The target is tRNA pseudouridine synthase C from Gammaproteobacteria, or possibly one domain of it, and the binder is a nanobody.

Target sequence: MLEILYQDPWLVAVNKPAGWLVHRSWLDRDEKVVVMQTVRDQIGQHVFTAHRLDRPTSGVLLMGLSSEAGRRLAQQFRAAPHP

Starting nanobody: EVQLQASGGGLVQAGGSLRLSCAASGRTSNILLSAWFRQAPGKEREFVTAILPSTGVASYTDSVKGRFTISRDNAKNTVYLEMNSLKPEDTAVYYCATLVPLPGGNPSEFGYTLYWGQGTQVTVSS

The predicted pose of the binder on its target:
Amino acid sequence: MLEILYQDPWLVAVNKPAGWLVHRSWLDRDEKVVVMQTVRDQIGQHVFTAHRLDRPTSGVLLMGLSSEAGRRLAQQFRAAPHP
Amino acid sequence: EVQLQASGGGLVQAGGSLRLSCAASGRTSNILLSAWFRQAPGKEREFVTAILPSTGVASYTDSVKGRFTISRDNAKNTVYLEMNSLKPEDTAVYYCATLVPLPGGNPSEFGYTLYWGQGTQVTVSS
């Protein structure tokens, strides 16, 4: 169970525990503590990466509730600092 | 439309402290997330810290954990970055950013915009 800090139609924010992977790759397919999978099971819908926290890092993590939301959020985090 | 004003940078010796401020004005209701990024000369901009103002829950990049603290004053729509035990490697322009919902958004379309401040220079001498 992960703490859900905020949710609306576009995104969800969770309090990521230290040591949890954000998503499982084929290299990590045996890992049991995966944020995206746990959140999907908790809220009953798919979630999509927007940014990553390293495995040891904890705290607020945003994920999109659609592939478009995840992509647009990730794009904005990578954008240049000035309009 | 949101405007962000970052301030509080300066020159400090290694081991010193600084406090940065990021004040938001304009259409600031329902700020979801506020964050600090930094960009050192010749490097790409990197994430430093973020906070959800509604809960106060924060996250930090590994290199600043234990030394930097983000906090908020919701009444002023302002976030702060307390920087302690500063190292020359922390030298950068620090940018604040806020994620703000767009009113009346269609559920099938992404309804958030990230706004950026101008940045404030932090220089840490050895």
């Amino acid at each position: 169970m992960l703490e859900i800090l905020y949710q609306d139609p576009w995104l969800v924010a969770v309090n990521k525990p230290a040591g949890w992977l954000v998503h499982r790759s084929w290299l990590d397919r045996d890992e049991k503590v995966v944020v995206m999978q746990t959140v999907r099971d908790q809220i009953g819908q798919h979630v999509f990466t927007a940014h990553r926290l390293d495995r040891p890092t904890s705290g607020v993590l945003l994920m999109g509730l659609s592939s478009e939301a995840g992509r647009r959020l990730a794009q904005q985090f990578r954008a240049a600092p000035h309009p | 439309e949101v405007q962000l004003q970052a301030s509080g940078g300066g020159l400090v010796q290694a081991g010193g402290s600084l406090r940065l401020s990021c004040a938001a004005s304009g259409r600031t209701s329902n700020i979801l997330l506020s964050a600090w990024f930094r960009q050192a000369p010749g490097k790409e901009r990197e994430f430093v810290t973020a906070i959800l103002p509604s809960t106060g829950v924060a996250s930090y990049t590994d290199s600043v954990k234990g030394r930097f603290t983000i906090s908020r004053d919701n009444a002023k729509n302002t976030v702060y970055l307390e920087m302690n035990s500063l190292k020359p490697e922390d030298t950068a322009v620090y940018y604040c950013a806020t994620l703000v919902p767009l009113p009346g958004g269609n559920p099938s379309e992404f309804g958030y915009t990230l706004y950026w401040g101008q940045g404030t220079q932090v220089t840490v001498s050895s």

Numbering runs sequentially along each chain, without an antibody scheme. The target's site combines a greasy strand surface (L5, Y6, L11, V60, L62), a helical face (A69, R72, L73, Q76, F77) and loops carrying D8, W10 and G59. All three CDRs and some framework reach it. Every structure and binding effect here comes from computation, not experiment. Each mutant is built on the best design so far, the incumbent, and compared with it.

## Position 111

The first replacement is G to P at position 111 in CDR3, where glycine only grazes target W10. With proline in place, the binder is predicted to bind better, and this becomes the incumbent. P111 packs on W10, and binder A58 gains a backbone hydrogen bond to target V60. Proline probably offers the indole a nonpolar surface while stiffening the loop.

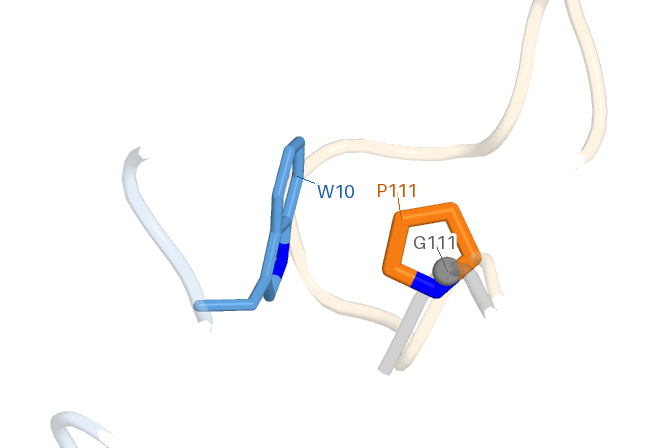
G to P at position 111 beside target W10, with the old side chain gray, the new one orange and target residues blue. Each close-up shows one of several predicted models, with close polar atoms joined by dashes; only those that persist from model to model count as bonds in the text.

## Positions 107 and 114

This mutant combines P to V at position 107 with L to Q at position 114. P107 brushes target W10, while L114 packs on target Q76 and F77. The binder is expected to bind more loosely, so both are dropped. V107 makes no steady contact, and Q114 hydrogen-bonds to Q76 but leaves F77. Losing that hydrophobic packing may hurt, though the proline's removal could too.

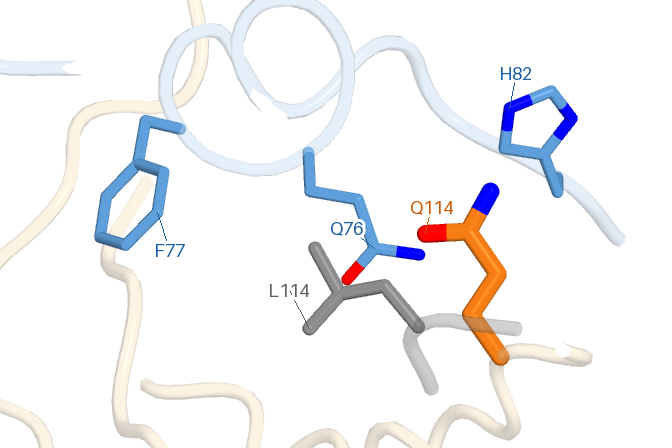
L to Q at position 114, with target Q76, F77 and H82.

## Positions 106 and 113

Next come N to L at position 106 and T to Q at position 113, which skim target W10 and Q76 respectively. In the model, the target is engaged about as well as by the incumbent, which stays. L106 finds no lasting partner and Q113 remains marginal, suggesting both lie at the rim.

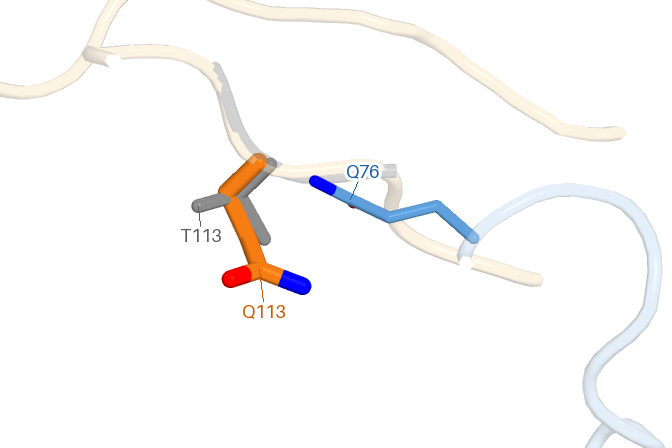
T to Q at position 113, with target Q76.

## Position 59

In CDR2, S to T at position 59 replaces a serine that packs on target P56, G59 and V60 and hydrogen-bonds to the V60 backbone. Predicted affinity is lower than the incumbent's, and serine stays. T59 touches only G59, and the bonds from binder residues 58 and 59 to V60 disappear. The branched side chain seemingly crowds a close approach to the target's main chain.

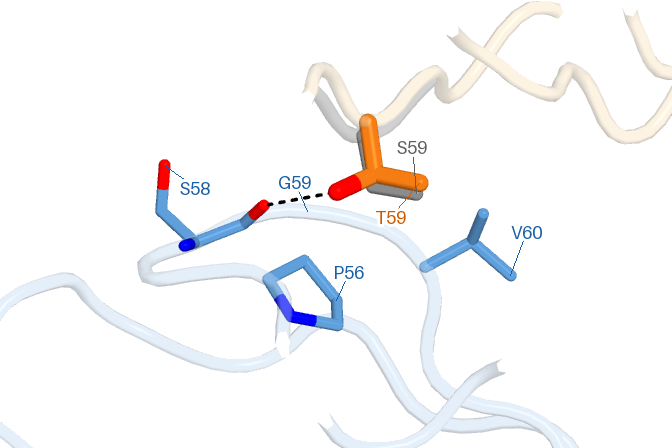
S to T at position 59, with target P56, S58, G59 and V60.

## Position 51

I to A at position 51 shortens a residue that hardly reaches target V60. With alanine in place, the modelled binder binds worse, and the replacement is discarded. A51 has no steady contact, and neighbouring A58 and S59 lose contacts with the target. The isoleucine may matter mainly by bracing CDR2 from within.

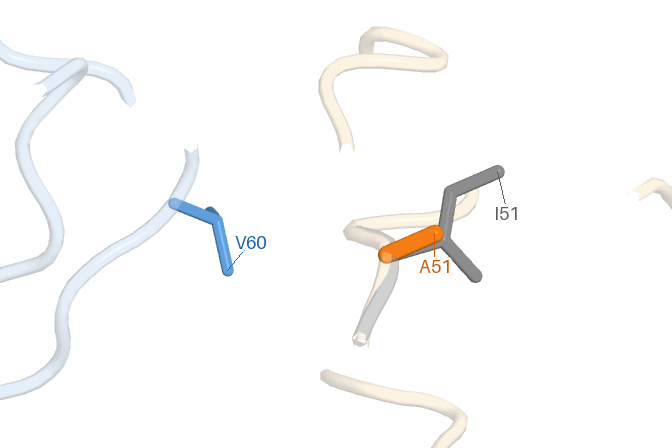
I to A at position 51, with target V60.

## Position 32

L to K at position 32 changes a CDR1 residue resting on target Y6. This mutant is predicted to bind far more loosely and is set aside. K32 still packs on Y6, and although some contacts slip elsewhere, they do not explain so large a drop. Placing a charge against a hydrophobic surface is a likely cost.

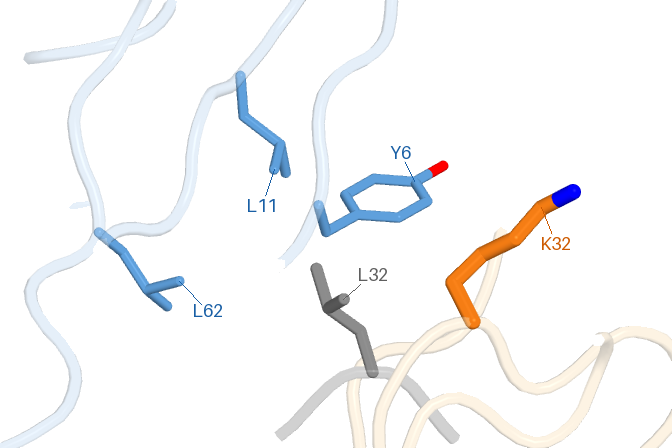
L to K at position 32, with target Y6, L11 and L62.

## Position 110

F to Y at position 110 adds a hydroxyl to a ring lying against target L11, A69, R72 and L73. With tyrosine, the computed engagement is better than the incumbent's, and the replacement is kept. Y110 retains A69 and R72, trades L11 and L73 for W10 and Q76, and hydrogen-bonds to Q76. An aromatic ring with a polar tip seems to suit this partly polar face, even though binder L114 gives up its own bond to Q76.

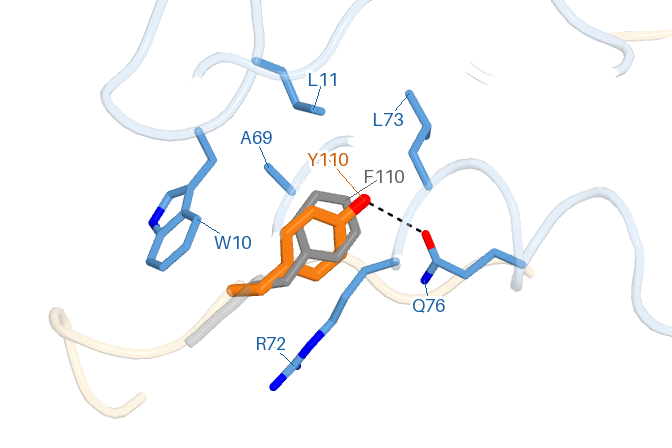
F to Y at position 110, with target W10, L11, A69, R72, L73 and Q76.

## Position 113

T to Q at position 113 now comes alone, with the threonine just skirting target Q76. Predicted affinity is essentially unchanged, so threonine stays. The longer glutamine gains no firmer hold and probably remains mostly in solvent.

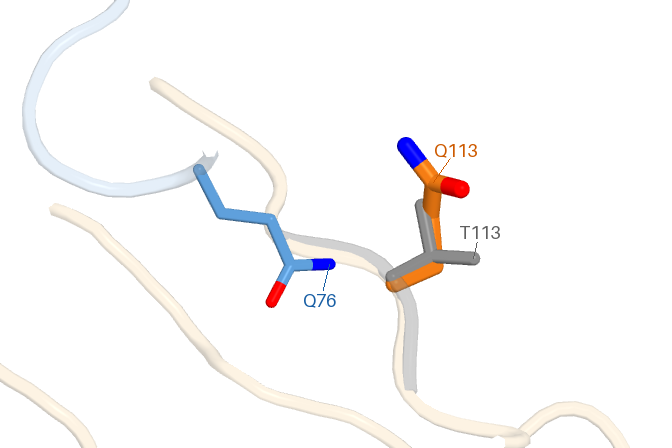
T to Q at position 113, beside target Q76.

## Positions 59 and 110

Here S to L at position 59 accompanies Y to L at position 110, replacing the residues that hydrogen-bond to target V60 and Q76. With both in place, the binder is predicted to bind far worse, and neither is kept. L59 barely meets the target, while L110 packs on A69, R72 and L73 but loses W10 and Q76. Both hydroxyl bonds are gone, a plausible cause, but the blame cannot be divided.

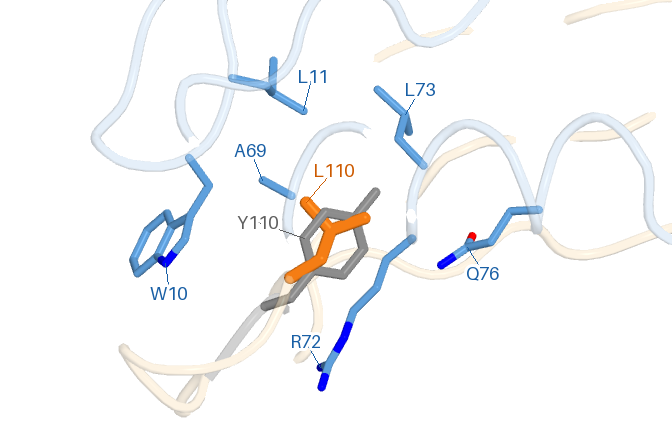
Y to L at position 110, with target W10, L11, A69, R72, L73 and Q76.

## Positions 59 and 114

S to P at position 59 is paired with L to R at position 114. The serine lies along target P56, G59 and V60, and the leucine on target Q76 and F77. Binding is expected to be far looser, and the incumbent stands. No reliable pose emerges, so new contacts cannot be read. Proline may disrupt the backbone pairing, or arginine may fit poorly beside F77.

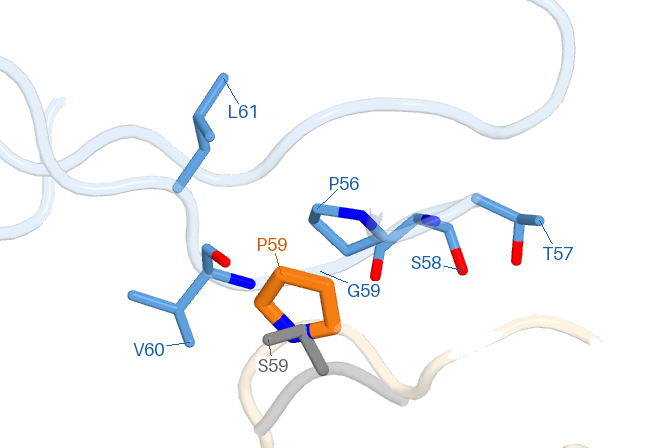
S to P at position 59, laid onto the earlier design's pose, with target P56 through L61.

## Position 112

Y to W at position 112 enlarges a residue that hydrogen-bonds to target Y6 and D8, packs on D8 and L11, and bonds through its backbone to Q76. The modelled target is engaged about as well as before, so tyrosine remains. W112 keeps the D8 and Q76 bonds and the L11 packing, and now packs on Y6 instead of bonding to it. Either aromatic donor apparently serves.

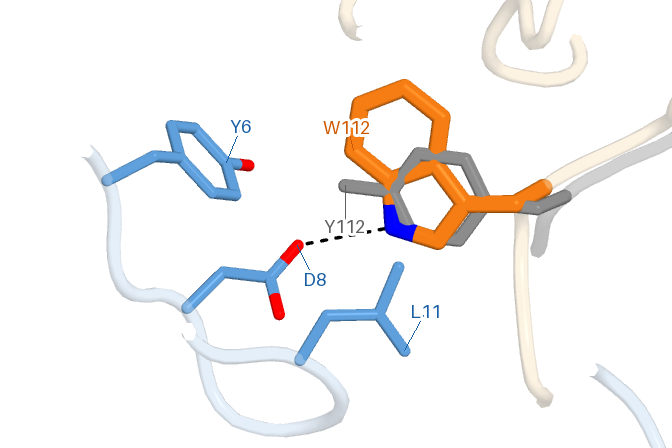
Y to W at position 112, with target Y6, D8 and L11.

## Positions 33 and 50

This mutant makes L to Y at position 33 and A to S at position 50. L33 falls just short of packing on target V60, L62 and F77, and A50 grazes V60. Predicted affinity is higher than the incumbent's, and both are carried forward. Y33 packs on all three residues, while S50 stays marginal. Nearby, binder F47 gains target L53, and binder S59 adds a bond to the target's S58 backbone. The larger ring plausibly fills a hydrophobic gap, though neither replacement is tested alone.

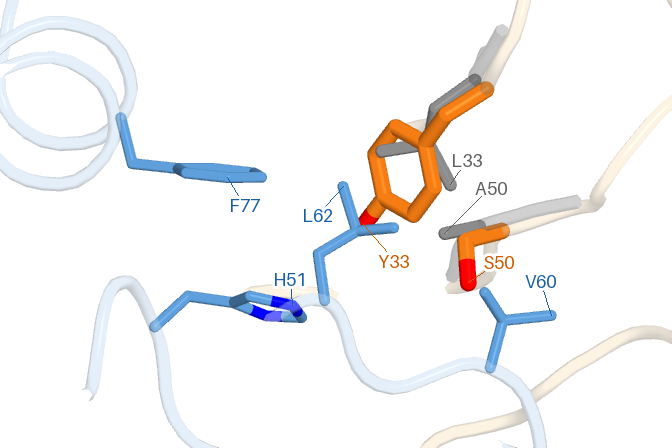
L to Y at position 33 and A to S at position 50, with target H51, V60, L62 and F77.

## Position 53

P to V at position 53 alters a CDR2 residue with no steady target contact. With valine in place, the binder is expected to bind about the same, and proline is retained. V53 also stays clear of the target, and a new contact between binder T55 and target L5 seems to count for little.

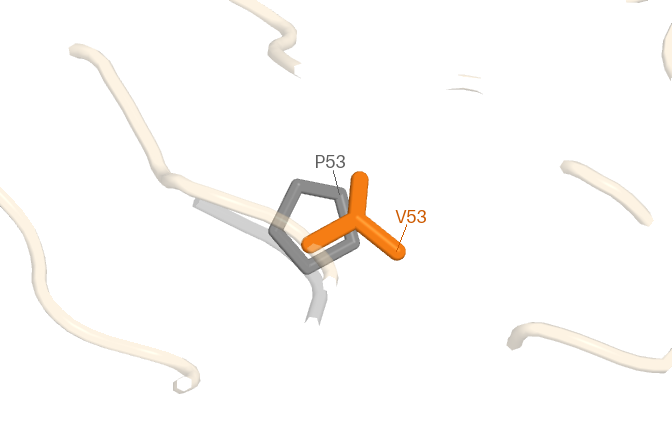
P to V at position 53, with no target residue near enough to draw.

## Position 113 again

T to Q at position 113 returns on the current incumbent, where threonine still only brushes target Q76. The mutant is predicted to bind as before and is not adopted. Glutamine again scarcely reaches Q76, consistent with a tolerant rim position.

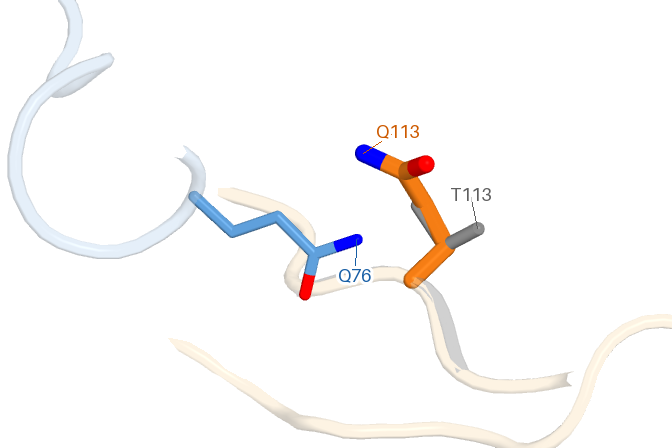
T to Q at position 113, next to target Q76.

## Position 50

S to Q at position 50 lengthens a side chain that lightly touches target V60. In the model, the target is engaged worse than by the incumbent, so serine stays. Q50 packs on V60 and hydrogen-bonds to its backbone, but binder Y33 loses V60 and S59 loses its bond to target S58. The glutamine probably competes for space its neighbours use better.

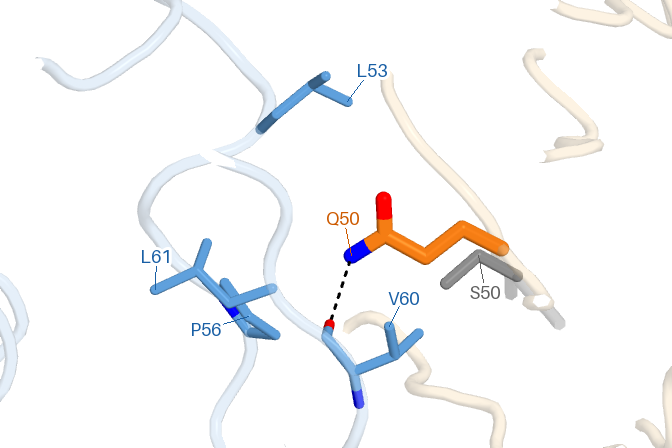
S to Q at position 50, with target L53, P56, V60 and L61.

## Position 57

V to T at position 57 replaces a binder valine that packs on target L5 and V60. Computed affinity is about the same, and valine is kept. The threonine preserves both contacts, presumably because its branched shape is so similar.

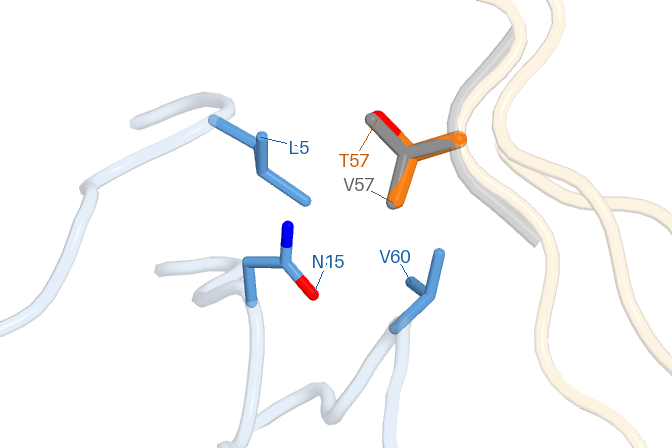
V to T at binder position 57, with target L5, N15 and V60.

## What the target wants

The best design carries Y33, S50, Y110 and P111. Its modelled interface is confident, and it is predicted to bind far better than the starting nanobody.

Final sequence: EVQLQASGGGLVQAGGSLRLSCAASGRTSNILYSAWFRQAPGKEREFVTSILPSTGVASYTDSVKGRFTISRDNAKNTVYLEMNSLKPEDTAVYYCATLVPLPGGNPSEYPYTLYWGQGTQVTVSS

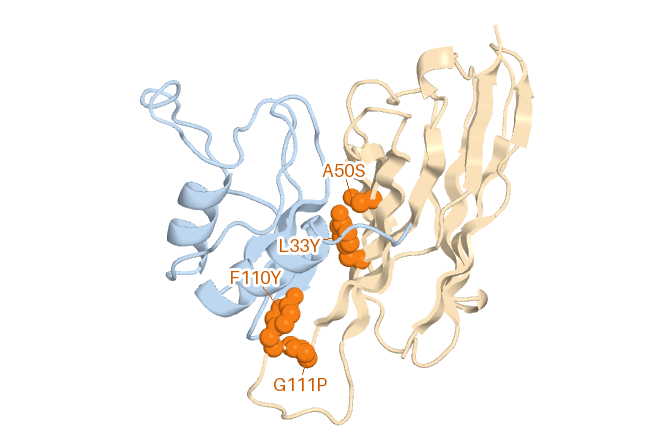
The final complex, with the target pale blue, the binder pale orange and side chains that differ from the start as orange spheres.

The predictions favor hydrophobic cover over the target's strands: binder L32 on Y6, L52 and V57 on L5 and V60, and Y33, introduced alongside S50, bridging V60, L62 and F77. In CDR3 they favor tyrosine at 110 for the helix and Q76, proline at 111 against W10, and an aromatic hydrogen-bond donor at 112 for D8. Binder L114, with framework F37 and W116, covers target F77, while framework R45 bonds to the adjacent backbone.

CDR2 appears to need small residues at 50 and 59, with serine at 59 bonding to the target's main chain, and a substantial hydrophobe at 51. The predictions argue against lysine at 32, glutamine at 50 and even slight added bulk at 59. Polar residues at 114 are suspect, though tested only in pairs. The replacements tried at 53, 57, 106 and 113 make little difference.